A nanobody interface on a nuclear transport factor 2 family protein

The surface covered by this nanobody was largely helical, with small nonpolar side chains set among charged ones and flanked by loops and a short stretch of strand. It belonged to a nuclear transport factor 2 family protein from Hyphomicrobiales, of which the sequence used may represent one domain. All structures were computed, and each change in binding reflects how a prediction model scored the interface, with nothing measured.

Target sequence: MQTTSVSRQIADLDRALLEQRFATVLELCSKGDVEGVAAYFTPDVVYAGGTWRYYLLAQRREGREACAEMLRALYVTYESLGSRIDFLTVEGDRAALKRTTRLRHRGNGKVADVAICNFLRLRDGLICEYSEFPDTLAIAELDE

Starting nanobody, numbered sequentially along the chain: EVQLVESGGGLVQAGGSLRLSCVASGIDFRKNVFAWYRQPPGNERDWVATIYIKASMYADSVKGRFTVSRDNAKNTLYLQMNSLEPEDTATYYCWDFWNGIWGQGTLVTVSS

Here is the predicted structure of the unmutated complex.
């Protein structure tokens, strides 16, 4: 039985397609395109929390509009100068994405490369659940 | 204790202008992200604008007509509303994203 070799080749292709999709989302982030990013969420998306200290990002939030609110707050605070996907692991409907994003704080002009981890669940090619864990020390130094 | 107090609402004819104010107390106003939302009668709150320092974003329905601004010396957030339409009728709320605090709202009624 050669299902292991064929299954890995199929999984690698699915991962590559998802990686391309996430790269597109990250480009929308660098443009500050909140509605464009939110279009990759299901209407019932759940933000499952993370390590940002800000009120909305510390709690579970439900719905595409709540996620757009969070994105607007982040994008007026930080400008994304570009992202690199460091790796993506996919198993079934779950993905783990590690990325490095160059951020500029709009208030003080500081720039840093910030490692960010996202854990995601997908449904019909859209994000139906996600969490976000930035390097909190890097963010704290960027915030002053 | 953080408080946000909106003012400046009232009755205005279509095509008119109003400026709303939101006075903040108990916070470091300069470092906060603020937003304006509005709640039309019988509907849910809709996002209007978000501001941090001089960076701002606007809902498509108000772009070119509304301007959000701030005066750090007075700890005051403003919403300048021009070319008002009856569809702009709503209670307008300011919101402090970092603390999760809403103001009490100020009613704007636009008559045709």

In the starting model, the nanobody's CDR1 residue Val33 rested on target Ala73 and Val76. From CDR2, Thr50, Tyr52 and Met57 also converged on Val76, while Ile53 and Ala55 met target Gly107 and Arg106, respectively. The CDR3 aromatics Trp95, Phe97 and Trp98 covered target Tyr54, Leu56, Glu69 and Ala73. In the framework, Tyr37 hydrogen-bonded to target Glu69 and Trp47 lay against target Arg72. Each variant was compared with its parent, the best design at that point.

V33I was predicted to bind far more weakly than the starting design. The CDR1 valine had fitted against target Ala73 and Val76, and with isoleucine the model could not place the nanobody reliably. Isoleucine adds only one carbon, and without a dependable structure the reason for so large an effect remained unclear. The mutation was not kept.

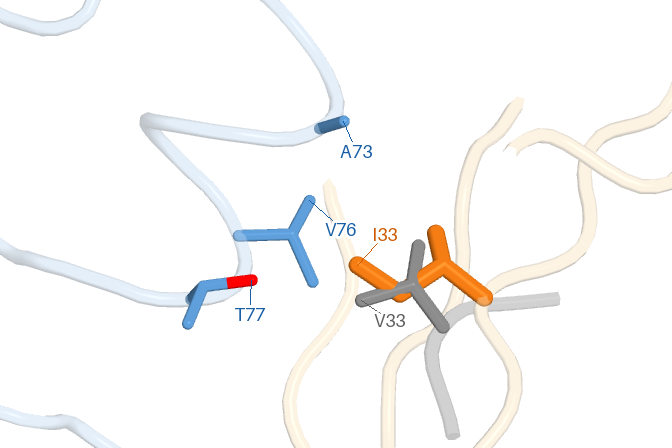
V33I beside target Ala73, Val76 and Thr77, with the old side chain in gray, the new one in orange and target residues in blue. The close-ups each come from a single predicted structure, whose polar contacts are dashed; some don't hold up in repeat predictions, and the text doesn't count them.

Y52D+S56F+F97W ranked far lower and was discarded. In the parent, CDR2 Tyr52 had covered target Val76, Thr77 and His105 and hydrogen-bonded to the histidine. Binder Ser56 had only grazed Val76, while CDR3 Phe97 lay on target Leu56 and Ala73. The variant had no well-defined binding mode. Placing a short, charged aspartate against nonpolar surface was a plausible cause, but either enlarged side chain could also have been responsible.

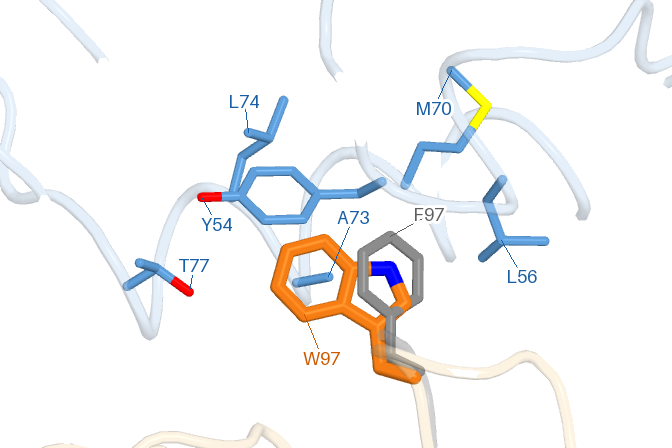
F97W, with the variant laid onto the parent's pose, near target Tyr54, Leu56, Met70, Ala73, Leu74 and Thr77.

G100Q was predicted to bind more tightly and became the parent. Glycine at this CDR3 position had merely brushed target Tyr55, whereas glutamine reached across to rest on target Leu56. Its neighbours also gained contacts, Phe97 with target Arg61 and Trp98 with target Leu57. Although glutamine has a polar tip, its methylene groups can lie against a leucine, and the benefit probably came from a closer fit of the loop as a whole.

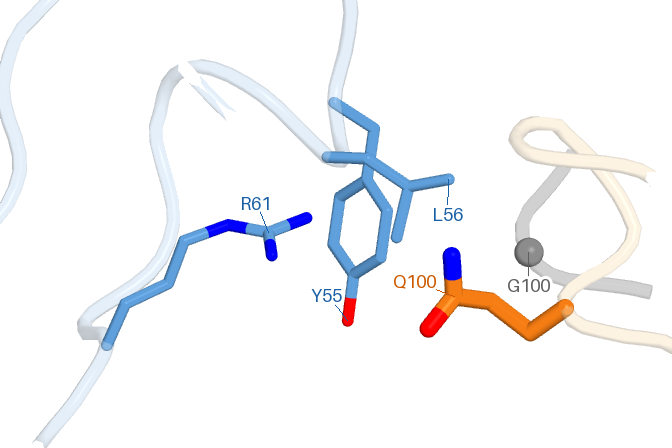
G100Q with target Tyr55, Leu56 and Arg61.

For A55L, the predicted effect was strongly negative, and the parent stood. The CDR2 alanine had sat against target Arg106, but the leucine variant gave no trustworthy complex. A branched, wholly nonpolar side chain may have been poorly suited to this charged loop, although there were no new contacts with which to check that idea.

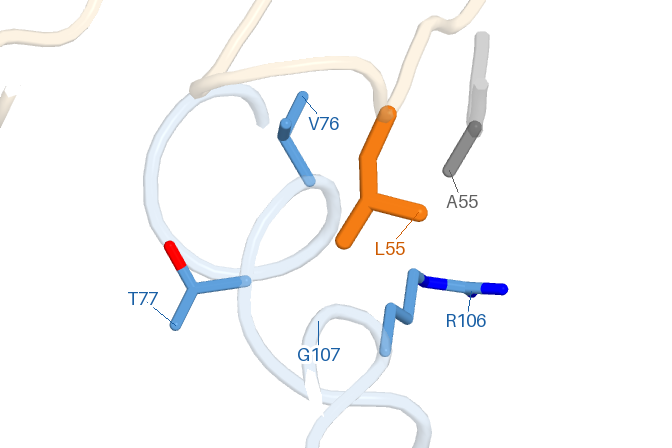
A55L with target Val76, Thr77, Arg106 and Gly107.

F97L was inferior by the score and was set aside. The CDR3 phenylalanine now spanned target Leu56, Leu57, Arg61, Glu69 and Ala73. Leucine retained Leu56, Glu69 and Ala73 but fell short of the other two, and binder Gln100 lost its hold on target Leu56. Hydrophobicity alone therefore seemed insufficient at a site where a broad ring could bridge several side chains.

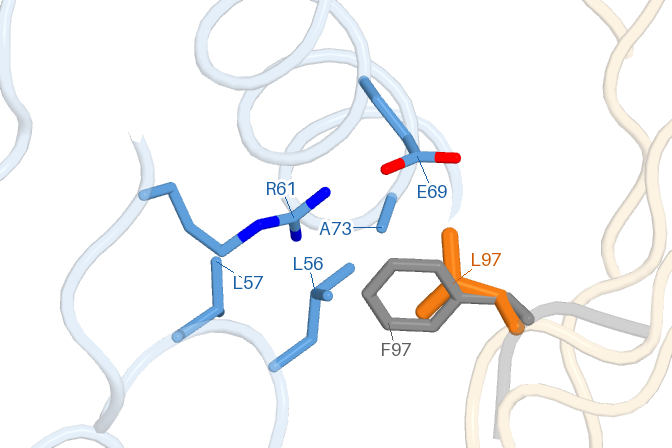
F97L with target Leu56, Leu57, Arg61, Glu69 and Ala73.

A55H ranked higher and was carried forward alongside G100Q. Histidine lay against target Arg106, as alanine had, while binder Phe97 lost its contact with target Arg61, so the contacts did not account for the gain. Since leucine had fared badly here, added bulk alone was an unlikely explanation. A flat, polar ring may simply have been a better neighbour for the arginine.

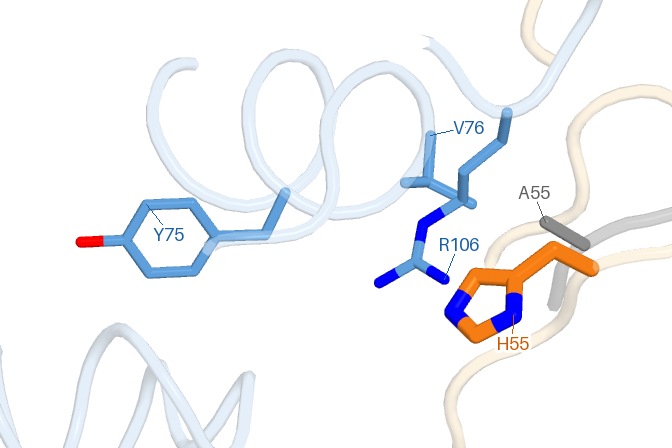
A55H with target Tyr75, Val76 and Arg106.

W98M left predicted binding essentially unchanged and was not adopted. The CDR3 tryptophan had covered target Tyr54, Leu56 and Leu57, whereas methionine only skimmed Leu56. Binder Phe97 meanwhile regained target Arg61. Either that contact offset the loss, or the large indole had contributed less than its footprint suggested.

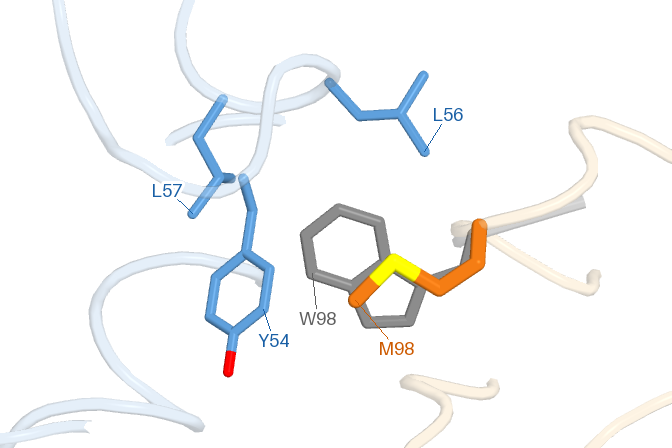
W98M with target Tyr54, Leu56 and Leu57.

V33P+H55A+W98I was expected to hurt binding severely and was rejected. It altered the contact of binder Val33 with target Val76, undid the histidine beside target Arg106, and removed the indole from target Tyr54, Leu56 and Leu57. No reliable pose emerged. Proline could have distorted CDR1, since it restricts the backbone and lacks an amide hydrogen, but the mutations' separate effects could not be resolved.

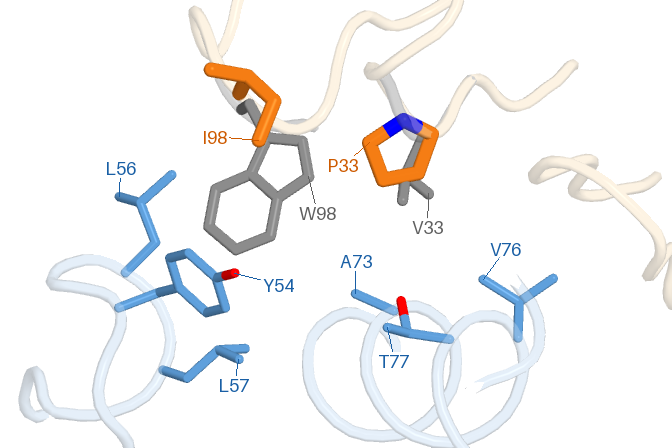
W98I and V33P, with the variant laid onto the parent's pose, near target Tyr54, Leu56, Leu57, Ala73, Val76 and Thr77.

R30S ranked about level with the parent, which was retained. Neither arginine nor serine at this CDR1 position touched the target consistently, in keeping with a site outside the interface. A hydrogen bond appeared between framework Tyr37 and target Arg72, but brought no evident advantage.

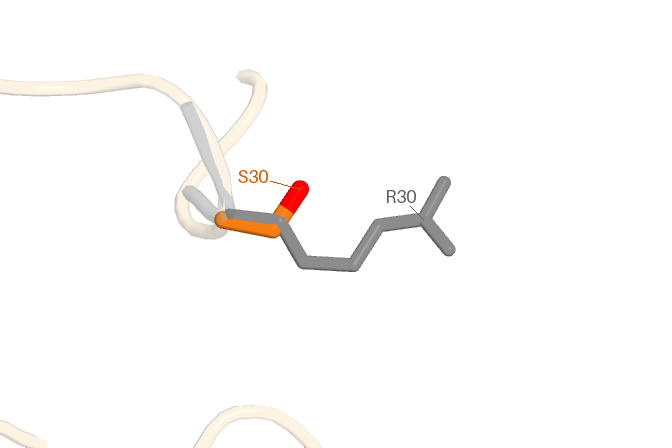
R30S, with no target residue close enough to be drawn.

F97I was predicted to bind more weakly, so phenylalanine stayed. Of the ring's partners in this parent, target Leu56, Leu57, Glu69 and Ala73, isoleucine kept only Ala73. Binder Gln100 shifted from target Leu56 to Tyr55, Trp98 picked up target Ala73, and Tyr37 bonded to target Arg72, evidently without making good the loss. Both aliphatic replacements had thus covered less surface and displaced the glutamine, suggesting that the ring also helped to position CDR3.

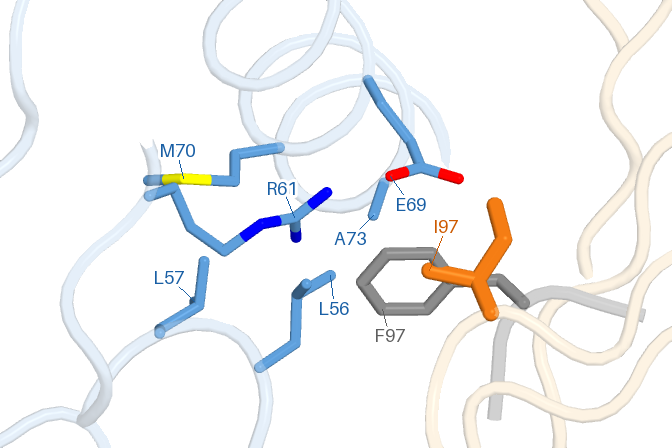
F97I with target Leu56, Leu57, Arg61, Glu69, Met70 and Ala73.

Y52W was markedly inferior by the score and went no further. Tryptophan kept the CDR2 tyrosine's contacts with target Val76, Thr77 and His105 and extended to Arg106 and Gly107. New hydrogen bonds also joined binder Tyr37 to target Glu65 and binder His55 to the backbone of target Arg106. These additions did not explain the decline. The larger ring may have forced a less favorable seating of the nanobody, and a wider footprint was clearly no guarantee of a better prediction.

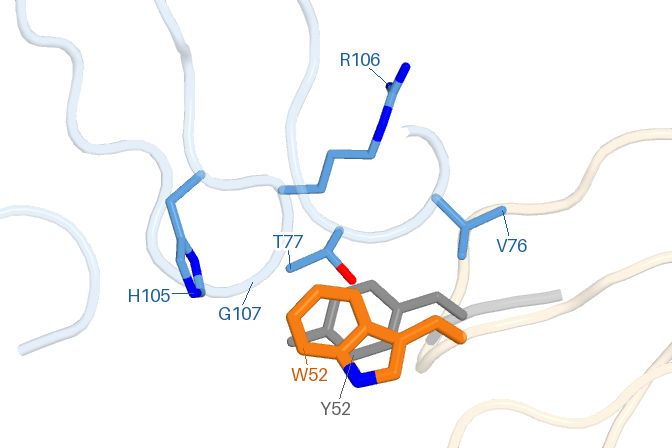
Y52W with target Val76, Thr77, His105, Arg106 and Gly107.

With V33S, the predicted effect was large and negative, and the parent was kept. Valine had rested on target Val76, while the serine variant could not be positioned with confidence. A small hydroxyl-bearing side chain would be a poor partner for that nonpolar surface. Polarity could not be the whole story at this position, however, because isoleucine had also ranked far lower in the starting design.

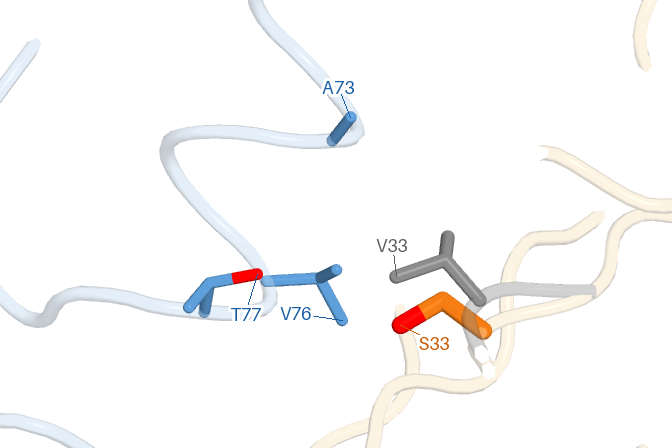
V33S, with the variant laid onto the parent's pose, near target Ala73, Val76 and Thr77.

T50S+Y52V+M57F was predicted to bind much more weakly and was dropped. All three original CDR2 residues had touched target Val76, with Tyr52 also reaching Thr77 and His105, and Met57 reaching Arg72 and Tyr75. The model found no convincing arrangement for the variant. Shortening two side chains may have left Val76 poorly enclosed, though this combination could not single out a cause.

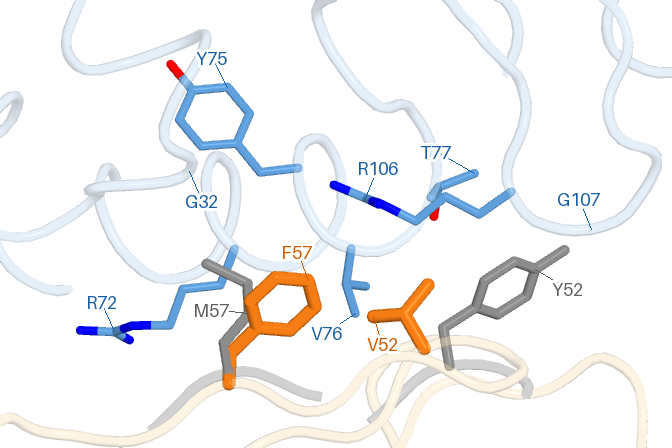
Y52V and M57F, with the variant laid onto the parent's pose, near target Gly32, Arg72, Tyr75, Val76, Thr77, Arg106 and Gly107.

M57F alone was expected neither to help nor to hurt appreciably, and methionine remained. Phenylalanine preserved the contacts with target Tyr75 and Val76 and exchanged Arg72 for Gly32. The position apparently accepted either hydrophobic shape, which pointed to T50S, Y52V or the combination as the source of the preceding decline.

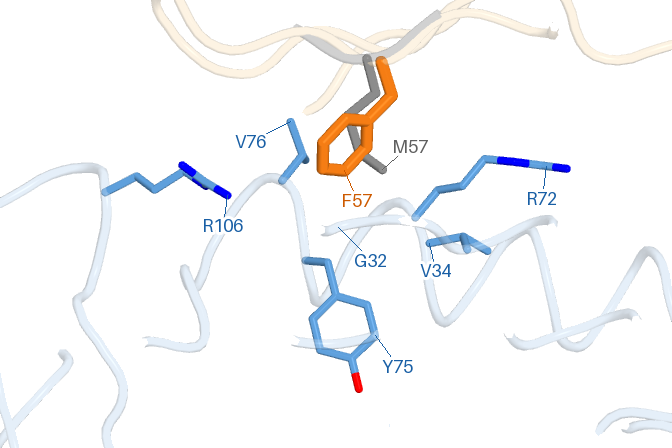
M57F with target Gly32, Val34, Arg72, Tyr75, Val76 and Arg106.

V33I+K54D+W98M was superior by the score and replaced the parent. Binder Ile33 contacted target Ala73 as well as Val76, where this parent's valine had reached only Val76. Met98 kept target Tyr54 but gave up the tryptophan's contacts with Leu56 and Leu57. At CDR2 position 54, neither lysine nor aspartate made a persistent contact, although the charge reversal might have acted at a distance on nearby target Arg106. No single mutation could be credited. W98M alone had been neutral and V33I had been strongly unfavorable in the starting design, so the isoleucine's effect seemed to depend on the surrounding sequence.

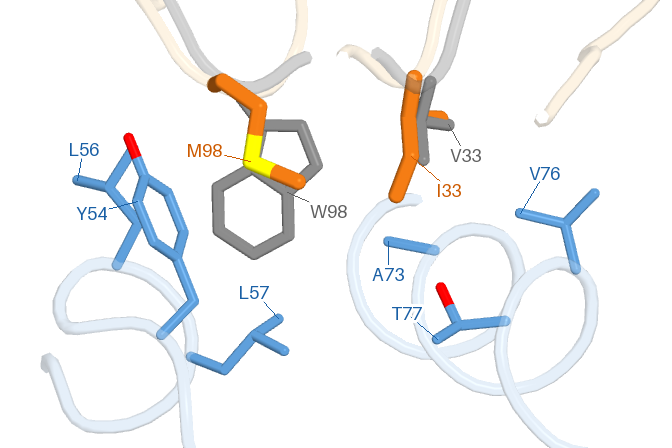
V33I and W98M with target Tyr54, Leu56, Leu57, Ala73, Val76 and Thr77.

This variant, carrying V33I+K54D+A55H+W98M+G100Q, was the best design overall. It ranked far higher than the starting nanobody, and its interface was predicted with confidence.

Final nanobody: EVQLVESGGGLVQAGGSLRLSCVASGIDFRKNIFAWYRQPPGNERDWVATIYIDHSMYADSVKGRFTVSRDNAKNTLYLQMNSLEPEDTATYYCWDFMNQIWGQGTLVTVSS

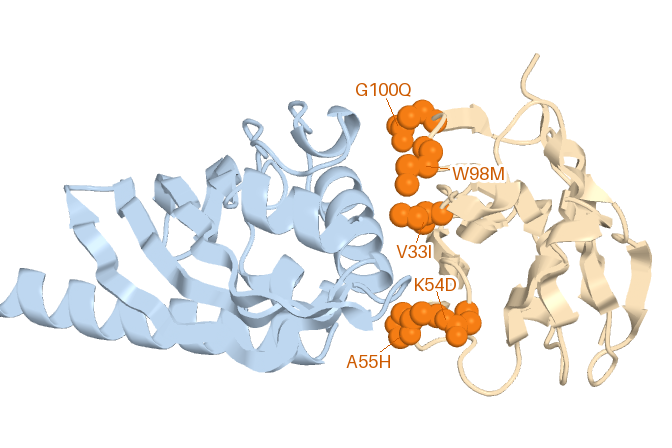
The final complex, with the target in pale blue, the nanobody in pale orange and side chains that differ from the start as orange spheres.

Taken together, the predictions favored close nonpolar packing around target Ala73 and Val76. On the binder, this meant valine or, in the right context, isoleucine at position 33, together with Thr50, Tyr52 and either methionine or phenylalanine at 57. Beside target Arg106 they favored histidine at 55. Across target Leu56, Leu57 and Glu69 they favored the ring of Phe97 supported by Gln100, while position 98 accepted tryptophan or methionine and position 30 appeared to matter little. Binder Tyr37, Trp47, Ile53 and Trp95 also contacted the target but were never varied, nor was Asp60, which remained close to the like charge of target Glu35. The changes to avoid, on these predictions, were serine at 33, leucine at 55, leucine or isoleucine at 97, and replacement of Tyr52, which ranked far lower in every variant tried, even when the new residue touched more of the target.